# Antibody recognition of the cyanophage Pam3 plug protein

The target was a protein containing the cyanophage Pam3 baseplate plug gp18 domain, and the sequence used may represent only one domain of it. Its binding site spanned loops, several strands and a C-terminal helix.

Target sequence: MNVFTITDHADQQFGTIINGSRVSLRLRYNPSNDRWSFDLSLDDKPVLQGRRVVTGIDLLAPFEFGIGVMFAAAVKPGSVPDRDALPEGNVRFYHATQEEVDAAISA

Starting antibody Fv: VH: QVQLVQSGAEVKKPGASVKVSCKAFGYTSTDDYIHWVRQAPGQGLEWVGWIDMDDGDTRYAQKFQGRVTMTRDTSISTAYMELSRLRSDDTAVYYCARQLLLLYTPFDSWGQGTMVTVSS VL: DIQMTQSPSSVSASVGDRVTIACQASQYVDYYVNWYQQRPGKAPQLLIYAASNLYSGVPSRFSGSGSGTDFTLTINSLQPEDFATYYCQQDYDATITFGGGTKLEIK

Co-folded model of the target and the binder:
Amino acid sequence: MNVFTITDHADQQFGTIINGSRVSLRLRYNPSNDRWSFDLSLDDKPVLQGRRVVTGIDLLAPFEFGIGVMFAAAVKPGSVPDRDALPEGNVRFYHATQEEVDAAISA
Amino acid sequence: QVQLVQSGAEVKKPGASVKVSCKAFGYTSTDDYIHWVRQAPGQGLEWVGWIDMDDGDTRYAQKFQGRVTMTRDTSISTAYMELSRLRSDDTAVYYCARQLLLLYTPFDSWGQGTMVTVSS
Amino acid sequence: DIQMTQSPSSVSASVGDRVTIACQASQYVDYYVNWYQQRPGKAPQLLIYAASNLYSGVPSRFSGSGSGTDFTLTINSLQPEDFATYYCQQDYDATITFGGGTKLEIK
Repeated sequence: MNVFTITDHADQQFGTIINGSRVSLRLRYNPSNDRWSFDLSLDDKPVLQGRRVVTGIDLLAPFEFGIGVMFAAAVKPGSVPDRDALPEGNVRFYHATQEEVDAAISA
Repeated sequence: QVQLVQSGAEVKKPGASVKVSCKAFGYTSTDDYIHWVRQAPGQGLEWVGWIDMDDGDTRYAQKFQGRVTMTRDTSISTAYMELSRLRSDDTAVYYCARQLLLLYTPFDSWGQGTMVTVSS
Repeated sequence: DIQMTQSPSSVSASVGDRVTIACQASQYVDYYVNWYQQRPGKAPQLLIYAASNLYSGVPSRFSGSGSGTDFTLTINSLQPEDFATYYCQQDYDATITFGGGTKLEIK
């Protein structure tokens, strides 16, 4: 599984290649609810905007983009993806294949 | 397959202690949490606490503070729950359940349950 | 502690009916509510996680909705195997609480 490096900037953008597609994420902190959201572009085309970062779910599942699984996970029970948790690593933001997720659950 | 196997039924007198074990099979990670949940006959589910299988950190429900101790032995992938100063209203089935803090944070694997009966 | 109030405590219904079970949290829990089915003499089984996400292998007649404090479990077109007790559960903070349960009985 790949862990995204999250900096202490309230608005940040990074990219990677997944299944031959250029994937771009823009991660933004929302002070009104003390949470992060992301925008997703595939091959420079916006496909998802304002998806809230929440723990314990596949954030991409409803959309079937074919780029695997993206999810946030707390390091300890009760951690939420607030302003400091993602940059400090108390909540981690992952990309994985479905096979990698299945292996981690059964490993 | 992930599987949790618990120790057998226990009959205890009031004032005694009981120690229930929960052995994990089908995975070797220590990044999971083992929760203990009990159910008195005809009643609902009641959370007792959790143990971090990696570092042994614990959290207990307020009701059980001072009477419950959770431990683990990582060499045999086993969690333990010990409840002391038993009373009749501790009679219940005690379940262990796994929480993997990755994608499915709820309890996706449960032990078969251990009946603990407290009677004079 | 966050209390979970579940209603009704029991419901009688016939095969083919639609049943809705409600769960209310005493404070804000975002989407951190899970639903379990328990058949007599068995351990609980996960149905719905994160308010509305169907766990793998669970029939599509089950659905969940809600956020914040008010949550529902809906069973469309009841089957004989659905007569069981249902529990909601919060995992918003580092502690866990369950609803009081709803016993679903054949009419």

Heavy- and light-chain residues carry the prefixes H: and L:, target residues have none, and numbering is sequential along each chain. All structures, and all verdicts on whether a substitution helped, harmed or preserved binding, came from computation rather than measurement. Each candidate was made from and compared with the parent sequence, the best design up to that point.

## 1. H:Y33V and H:L101I

Predicted affinity fell with H:Y33V in CDR-H1 and H:L101I in CDR-H3. Both original residues had rested against K76 and P77, and the tyrosine had hydrogen-bonded to the V75 backbone. Their β-branched replacements kept only P77, while contacts shifted further along CDR-H3. Poorer coverage of this target loop probably contributed, although the two effects could not be separated.

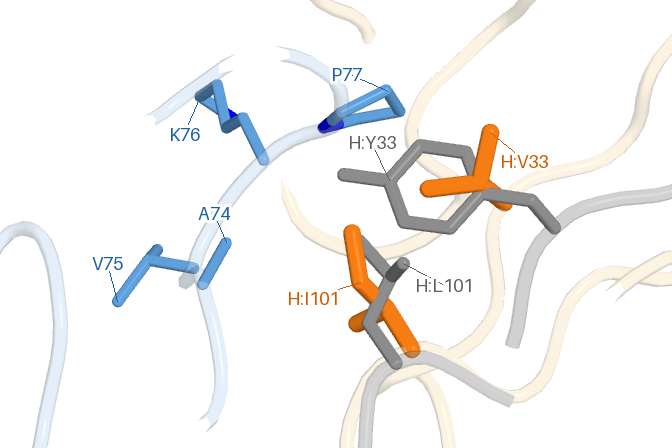
H:Y33V and H:L101I beside V75, K76 and P77, with old side chains gray, new ones orange and target residues blue. Dashes in these pictures mark polar contacts in a single prediction; a bond that most other predictions lack is treated as absent in the text.

## 2. L:Y49F

The framework substitution L:Y49F left computed binding about the same and was not retained. Either ring lay against I57, suggesting that the hydroxyl added little to this hydrophobic contact.

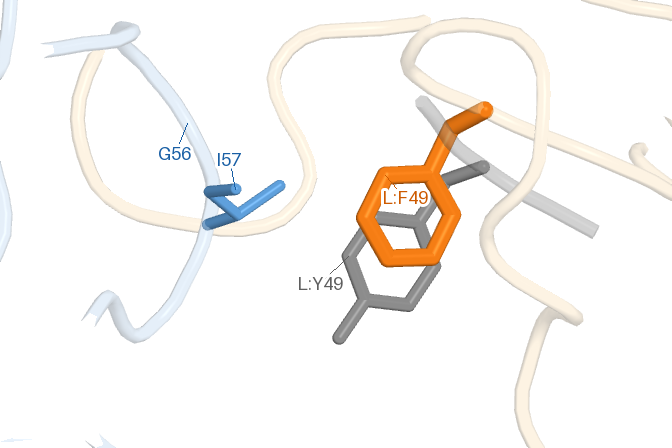
L:Y49F beside G56 and I57.

## 3. H:T28L and L:N53I

The candidate carrying H:T28L in CDR-H1 and L:N53I in CDR-L2 ranked worse. The isoleucine made fuller contact with I57, but H:L28 lacked the threonine's main-chain hydrogen bond to A107. In addition, H:R98 and H:Y104 lost their hold on I105, and H:L103 left D58. Losses around the target's C terminus may have outweighed the added packing.

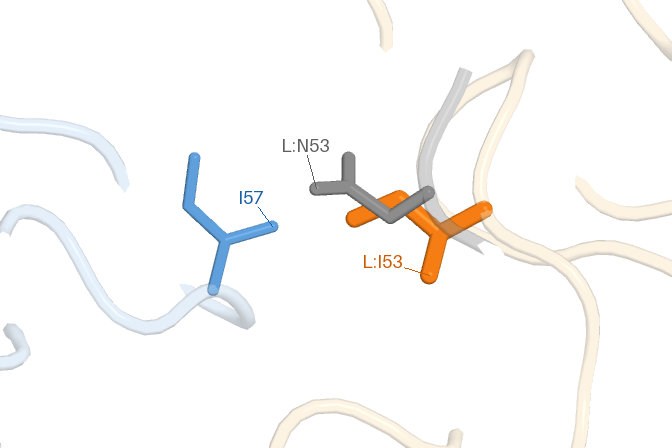
L:N53I next to I57.

## 4. H:I34M and L:Y31N

Together, H:I34M in CDR-H1 and L:Y31N in CDR-L1 were predicted to weaken binding greatly. H:I34 had made no stable target contact, and L:Y31 had only grazed R52 and V54. The candidate could not be placed reliably on the target, and those sparse contacts did not explain the loss.

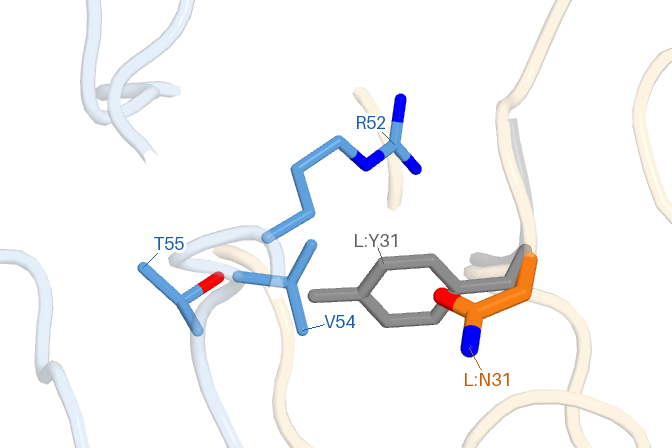
L:Y31N laid onto the parent's pose near R52, V54 and T55.

## 5. H:R98I and L:D30L

Computed binding went down sharply with H:R98I in CDR-H3 and L:D30L in CDR-L1. The arginine had donated a hydrogen bond to the backbone of I105, and the aspartate had formed a salt bridge with R52. No dependable structure emerged, but aliphatic side chains can supply neither interaction, so either substitution could have been responsible.

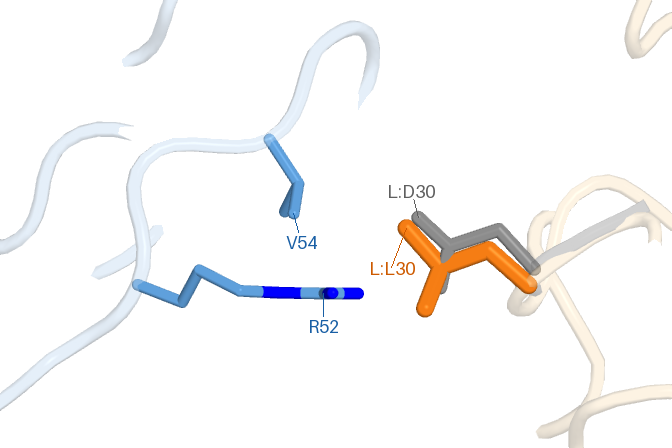
L:D30L laid onto the parent's pose beside R52 and V54.

## 6. H:R98M and H:L102I

With two CDR-H3 substitutions, H:R98M and H:L102I, the candidate ranked far worse. Its binding geometry was uncertain. Methionine could not reproduce the arginine's hydrogen bond to I105, while isoleucine reshaped a side chain that had nestled against M1 and F71. This pair alone did not show which mattered more.

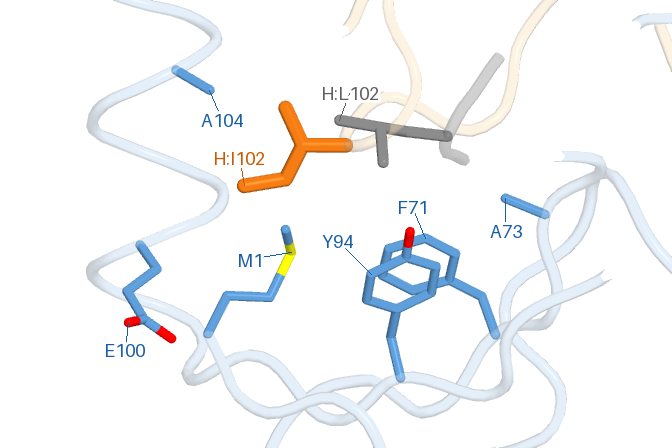
H:L102I among M1, F71, Y94 and A104.

## 7. L:Y31L

Predicted affinity rose with L:Y31L in CDR-L1, and this candidate became the parent sequence. Where tyrosine had merely brushed R52 and V54, leucine settled against V54. A compact aliphatic group apparently suited the valine better than a bulky phenol, even though H:L103 lost its contact with D58.

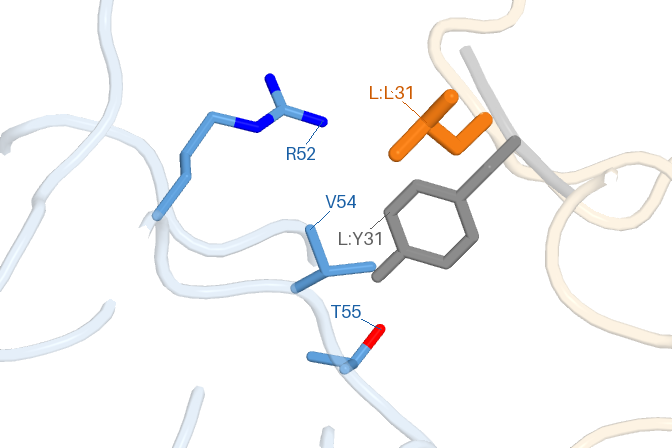
L:Y31L beside R52, V54 and T55.

## 8. H:T28M and H:L101E

The combination of H:T28M and H:L101E was predicted to bind far more weakly. In this parent, H:T28 only skimmed A107, whereas H:L101 lay against K76 and P77. Placing a carboxylate in that nonpolar contact may have been costly despite the nearby lysine, but there was no reliable model to support this or to clear the methionine.

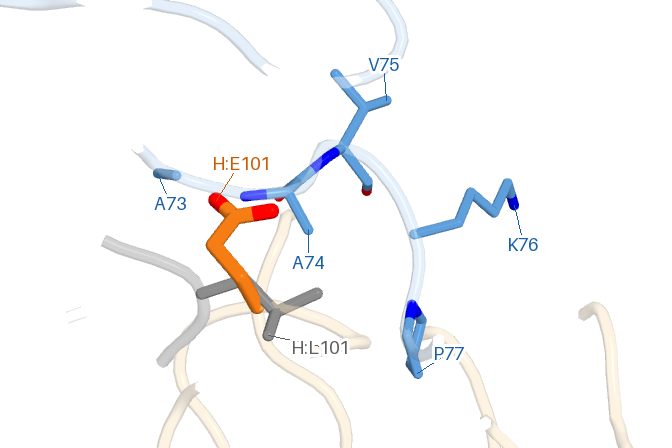
H:L101E superimposed on the parent's pose beside target residues A73 to P77.

## 9. H:L102I

On its own, H:L102I left predicted affinity essentially unchanged, and the parent sequence was kept. Isoleucine preserved the F71 contact and reached A104, while H:Y27 met S106. This tolerance pointed to H:R98M as the likelier cause of the loss in candidate 6, although the parent had since changed.

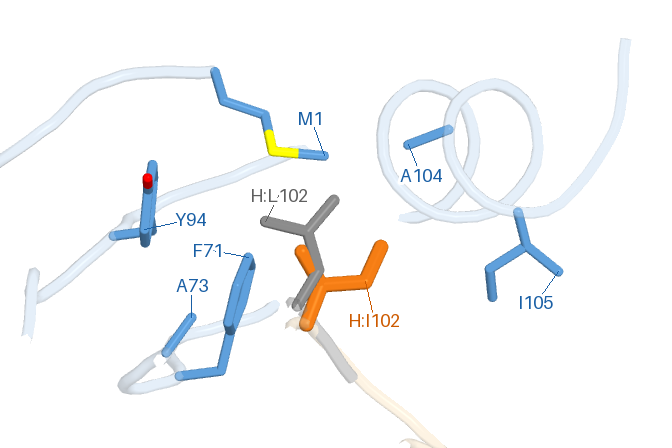
H:L102I among M1, F71, A104 and I105.

## 10. H:L101I

The single substitution H:L101I sent computed binding steeply down. Leucine had fitted against K76 and P77, and its isomer yielded no trustworthy complex. Since the two are similarly hydrophobic, the position of the branch probably mattered. Candidate 1 had also suffered with this substitution, though less severely, a difference the contacts did not explain.

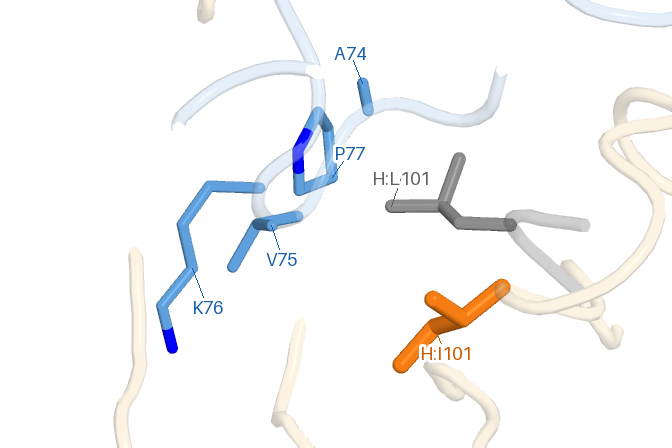
H:L101I beside A74, V75, K76 and P77.

## 11. H:D55R and H:R98I

Pairing H:D55R in CDR-H2 with H:R98I caused a large fall in predicted affinity. The first put a positive charge where aspartate had formed a salt bridge with K76, and the second again removed the hydrogen-bond donor to I105. Repulsion and the missing bond were both plausible causes, but the candidate's placement remained unresolved.

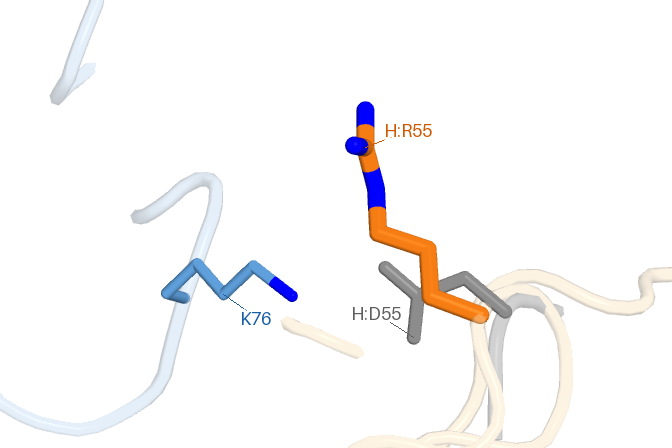
H:D55R superimposed on the parent's pose next to K76.

## 12. L:D30G and L:D93N

The candidate with L:D30G in CDR-L1 and L:D93N in CDR-L3 ranked far worse. L:D30 had formed salt bridges with R35 and R52 in this parent, while L:D93 had hardly reached G78. Losing the arginines' acidic partner was the more obvious explanation, although the substitutions were not separated and the complex could not be modelled with confidence.

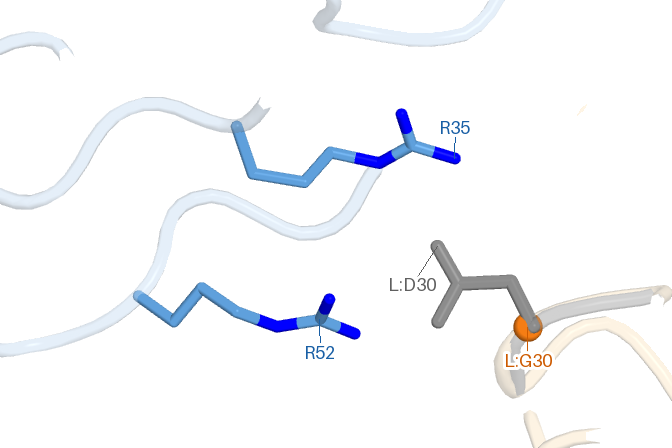
L:D30G laid onto the parent's pose near R35 and R52.

## 13. H:Y33F and L:D93S

Together, H:Y33F and L:D93S were predicted to strengthen binding, and both entered the parent sequence. Phenylalanine gave up the hydrogen bond to V75 but lay against K76 as well as P77, whereas the parent's tyrosine had covered only P77. Serine, like aspartate, made just glancing contact with G78.

Neither substitution could be credited alone. Still, the ring at H:33 appeared more useful than its hydroxyl, and the charge at L:93 seemed dispensable, which further implicated L:D30G in candidate 12.

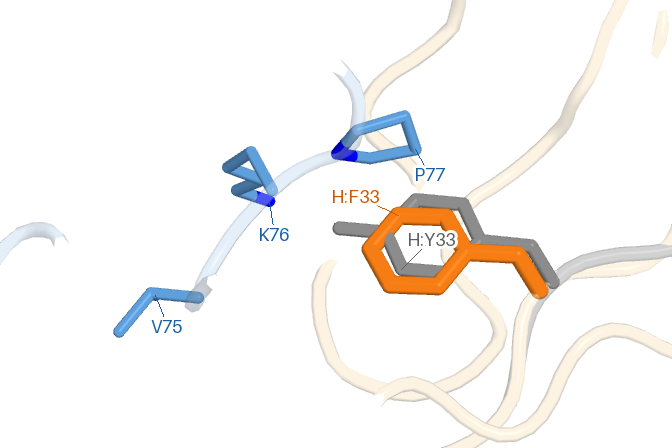
H:Y33F beside V75, K76 and P77.

## 14. H:Y27M and H:D52Y

Predicted affinity fell sharply with H:Y27M in CDR-H1 and H:D52Y in CDR-H2. H:Y27 had leaned on A107, and H:D52 had formed a salt bridge with K76. A bulky neutral ring would forfeit that ion pair and might crowd the lysine. With no credible structure available, a loss at A107 also remained possible.

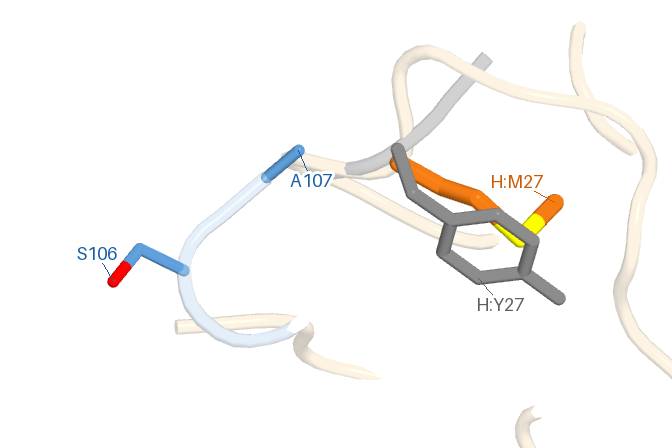
H:Y27M near S106 and A107.

## 15. H:L103G and H:Y104P

Computed binding went up with the adjacent CDR-H3 substitutions H:L103G and H:Y104P, and both were kept. H:L103 had covered I57, D58, F71 and V101, while H:Y104 had touched I105 and shared a main-chain hydrogen bond with G56. Proline gave up the tyrosine's contacts and took over the leucine's whole patch, leaving glycine in faint contact with G56 and F71. Elsewhere, H:S29 replaced H:Y27 against A107.

Glycine's flexibility may have let the loop turn so that the rigid proline ring could seat there, although neither substitution was tried alone.

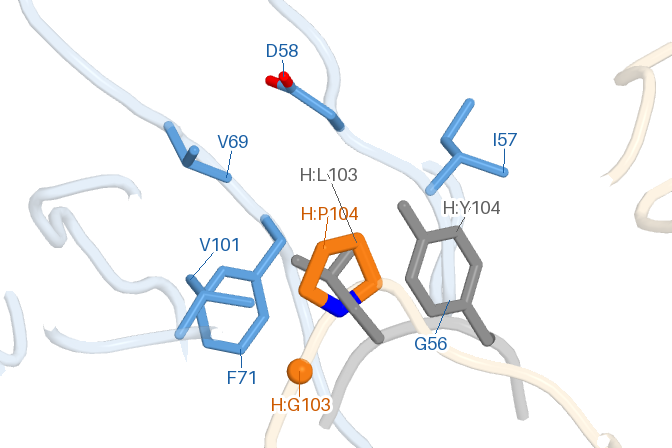
H:L103G and H:Y104P near I57, D58, F71 and V101, with the old binder laid onto the new pose.

## The final design and what the target wants

Candidate 15 was the best overall and was predicted to bind far more tightly than the starting antibody, with a confidently modelled interface. It carried H:Y33F, H:L103G, H:Y104P, L:Y31L and L:D93S.

Final sequence: VH: QVQLVQSGAEVKKPGASVKVSCKAFGYTSTDDFIHWVRQAPGQGLEWVGWIDMDDGDTRYAQKFQGRVTMTRDTSISTAYMELSRLRSDDTAVYYCARQLLLGPTPFDSWGQGTMVTVSS VL: DIQMTQSPSSVSASVGDRVTIACQASQYVDLYVNWYQQRPGKAPQLLIYAASNLYSGVPSRFSGSGSGTDFTLTINSLQPEDFATYYCQQDYSATITFGGGTKLEIK

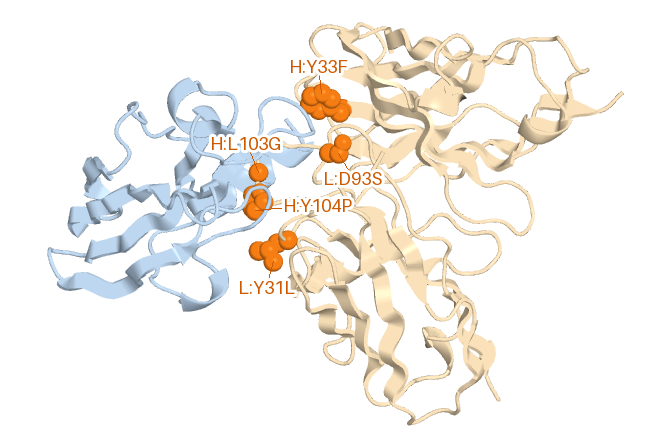
The final complex, with the target pale blue, the binder pale orange and side chains that differ from the start as orange spheres.

Around K76 and P77, the predictions favored nonpolar packing combined with complementary charge. H:F33, H:W50 and H:L101 supplied the packing, while H:D52, H:D55 and H:D57 paired with the lysine. At the target's C terminus, they favored keeping H:R98 as a donor to the I105 backbone, alongside H:L100 against I105 and main-chain bonds from H:T28 and H:S29 to A107.

On the largely hydrophobic surface around I57, F71 and V101, the preferred arrangement was H:G103 followed by H:P104. Leucine and isoleucine had served about equally at H:102, as had tyrosine and phenylalanine at L:49. In CDR-L1, the predictions favored an acid at L:30 facing R35 and R52 and a leucine at L:31 against V54, with L:Y32 hydrogen-bonded to T55.

The clearest substitution to avoid was isoleucine at H:101. Predicted binding also fell whenever H:R98, H:D52, H:D55, L:D30 or H:T28 was replaced, though always alongside a second substitution. Overall, the predictions favored preserving the charged contacts while refining the shape of the nonpolar ones.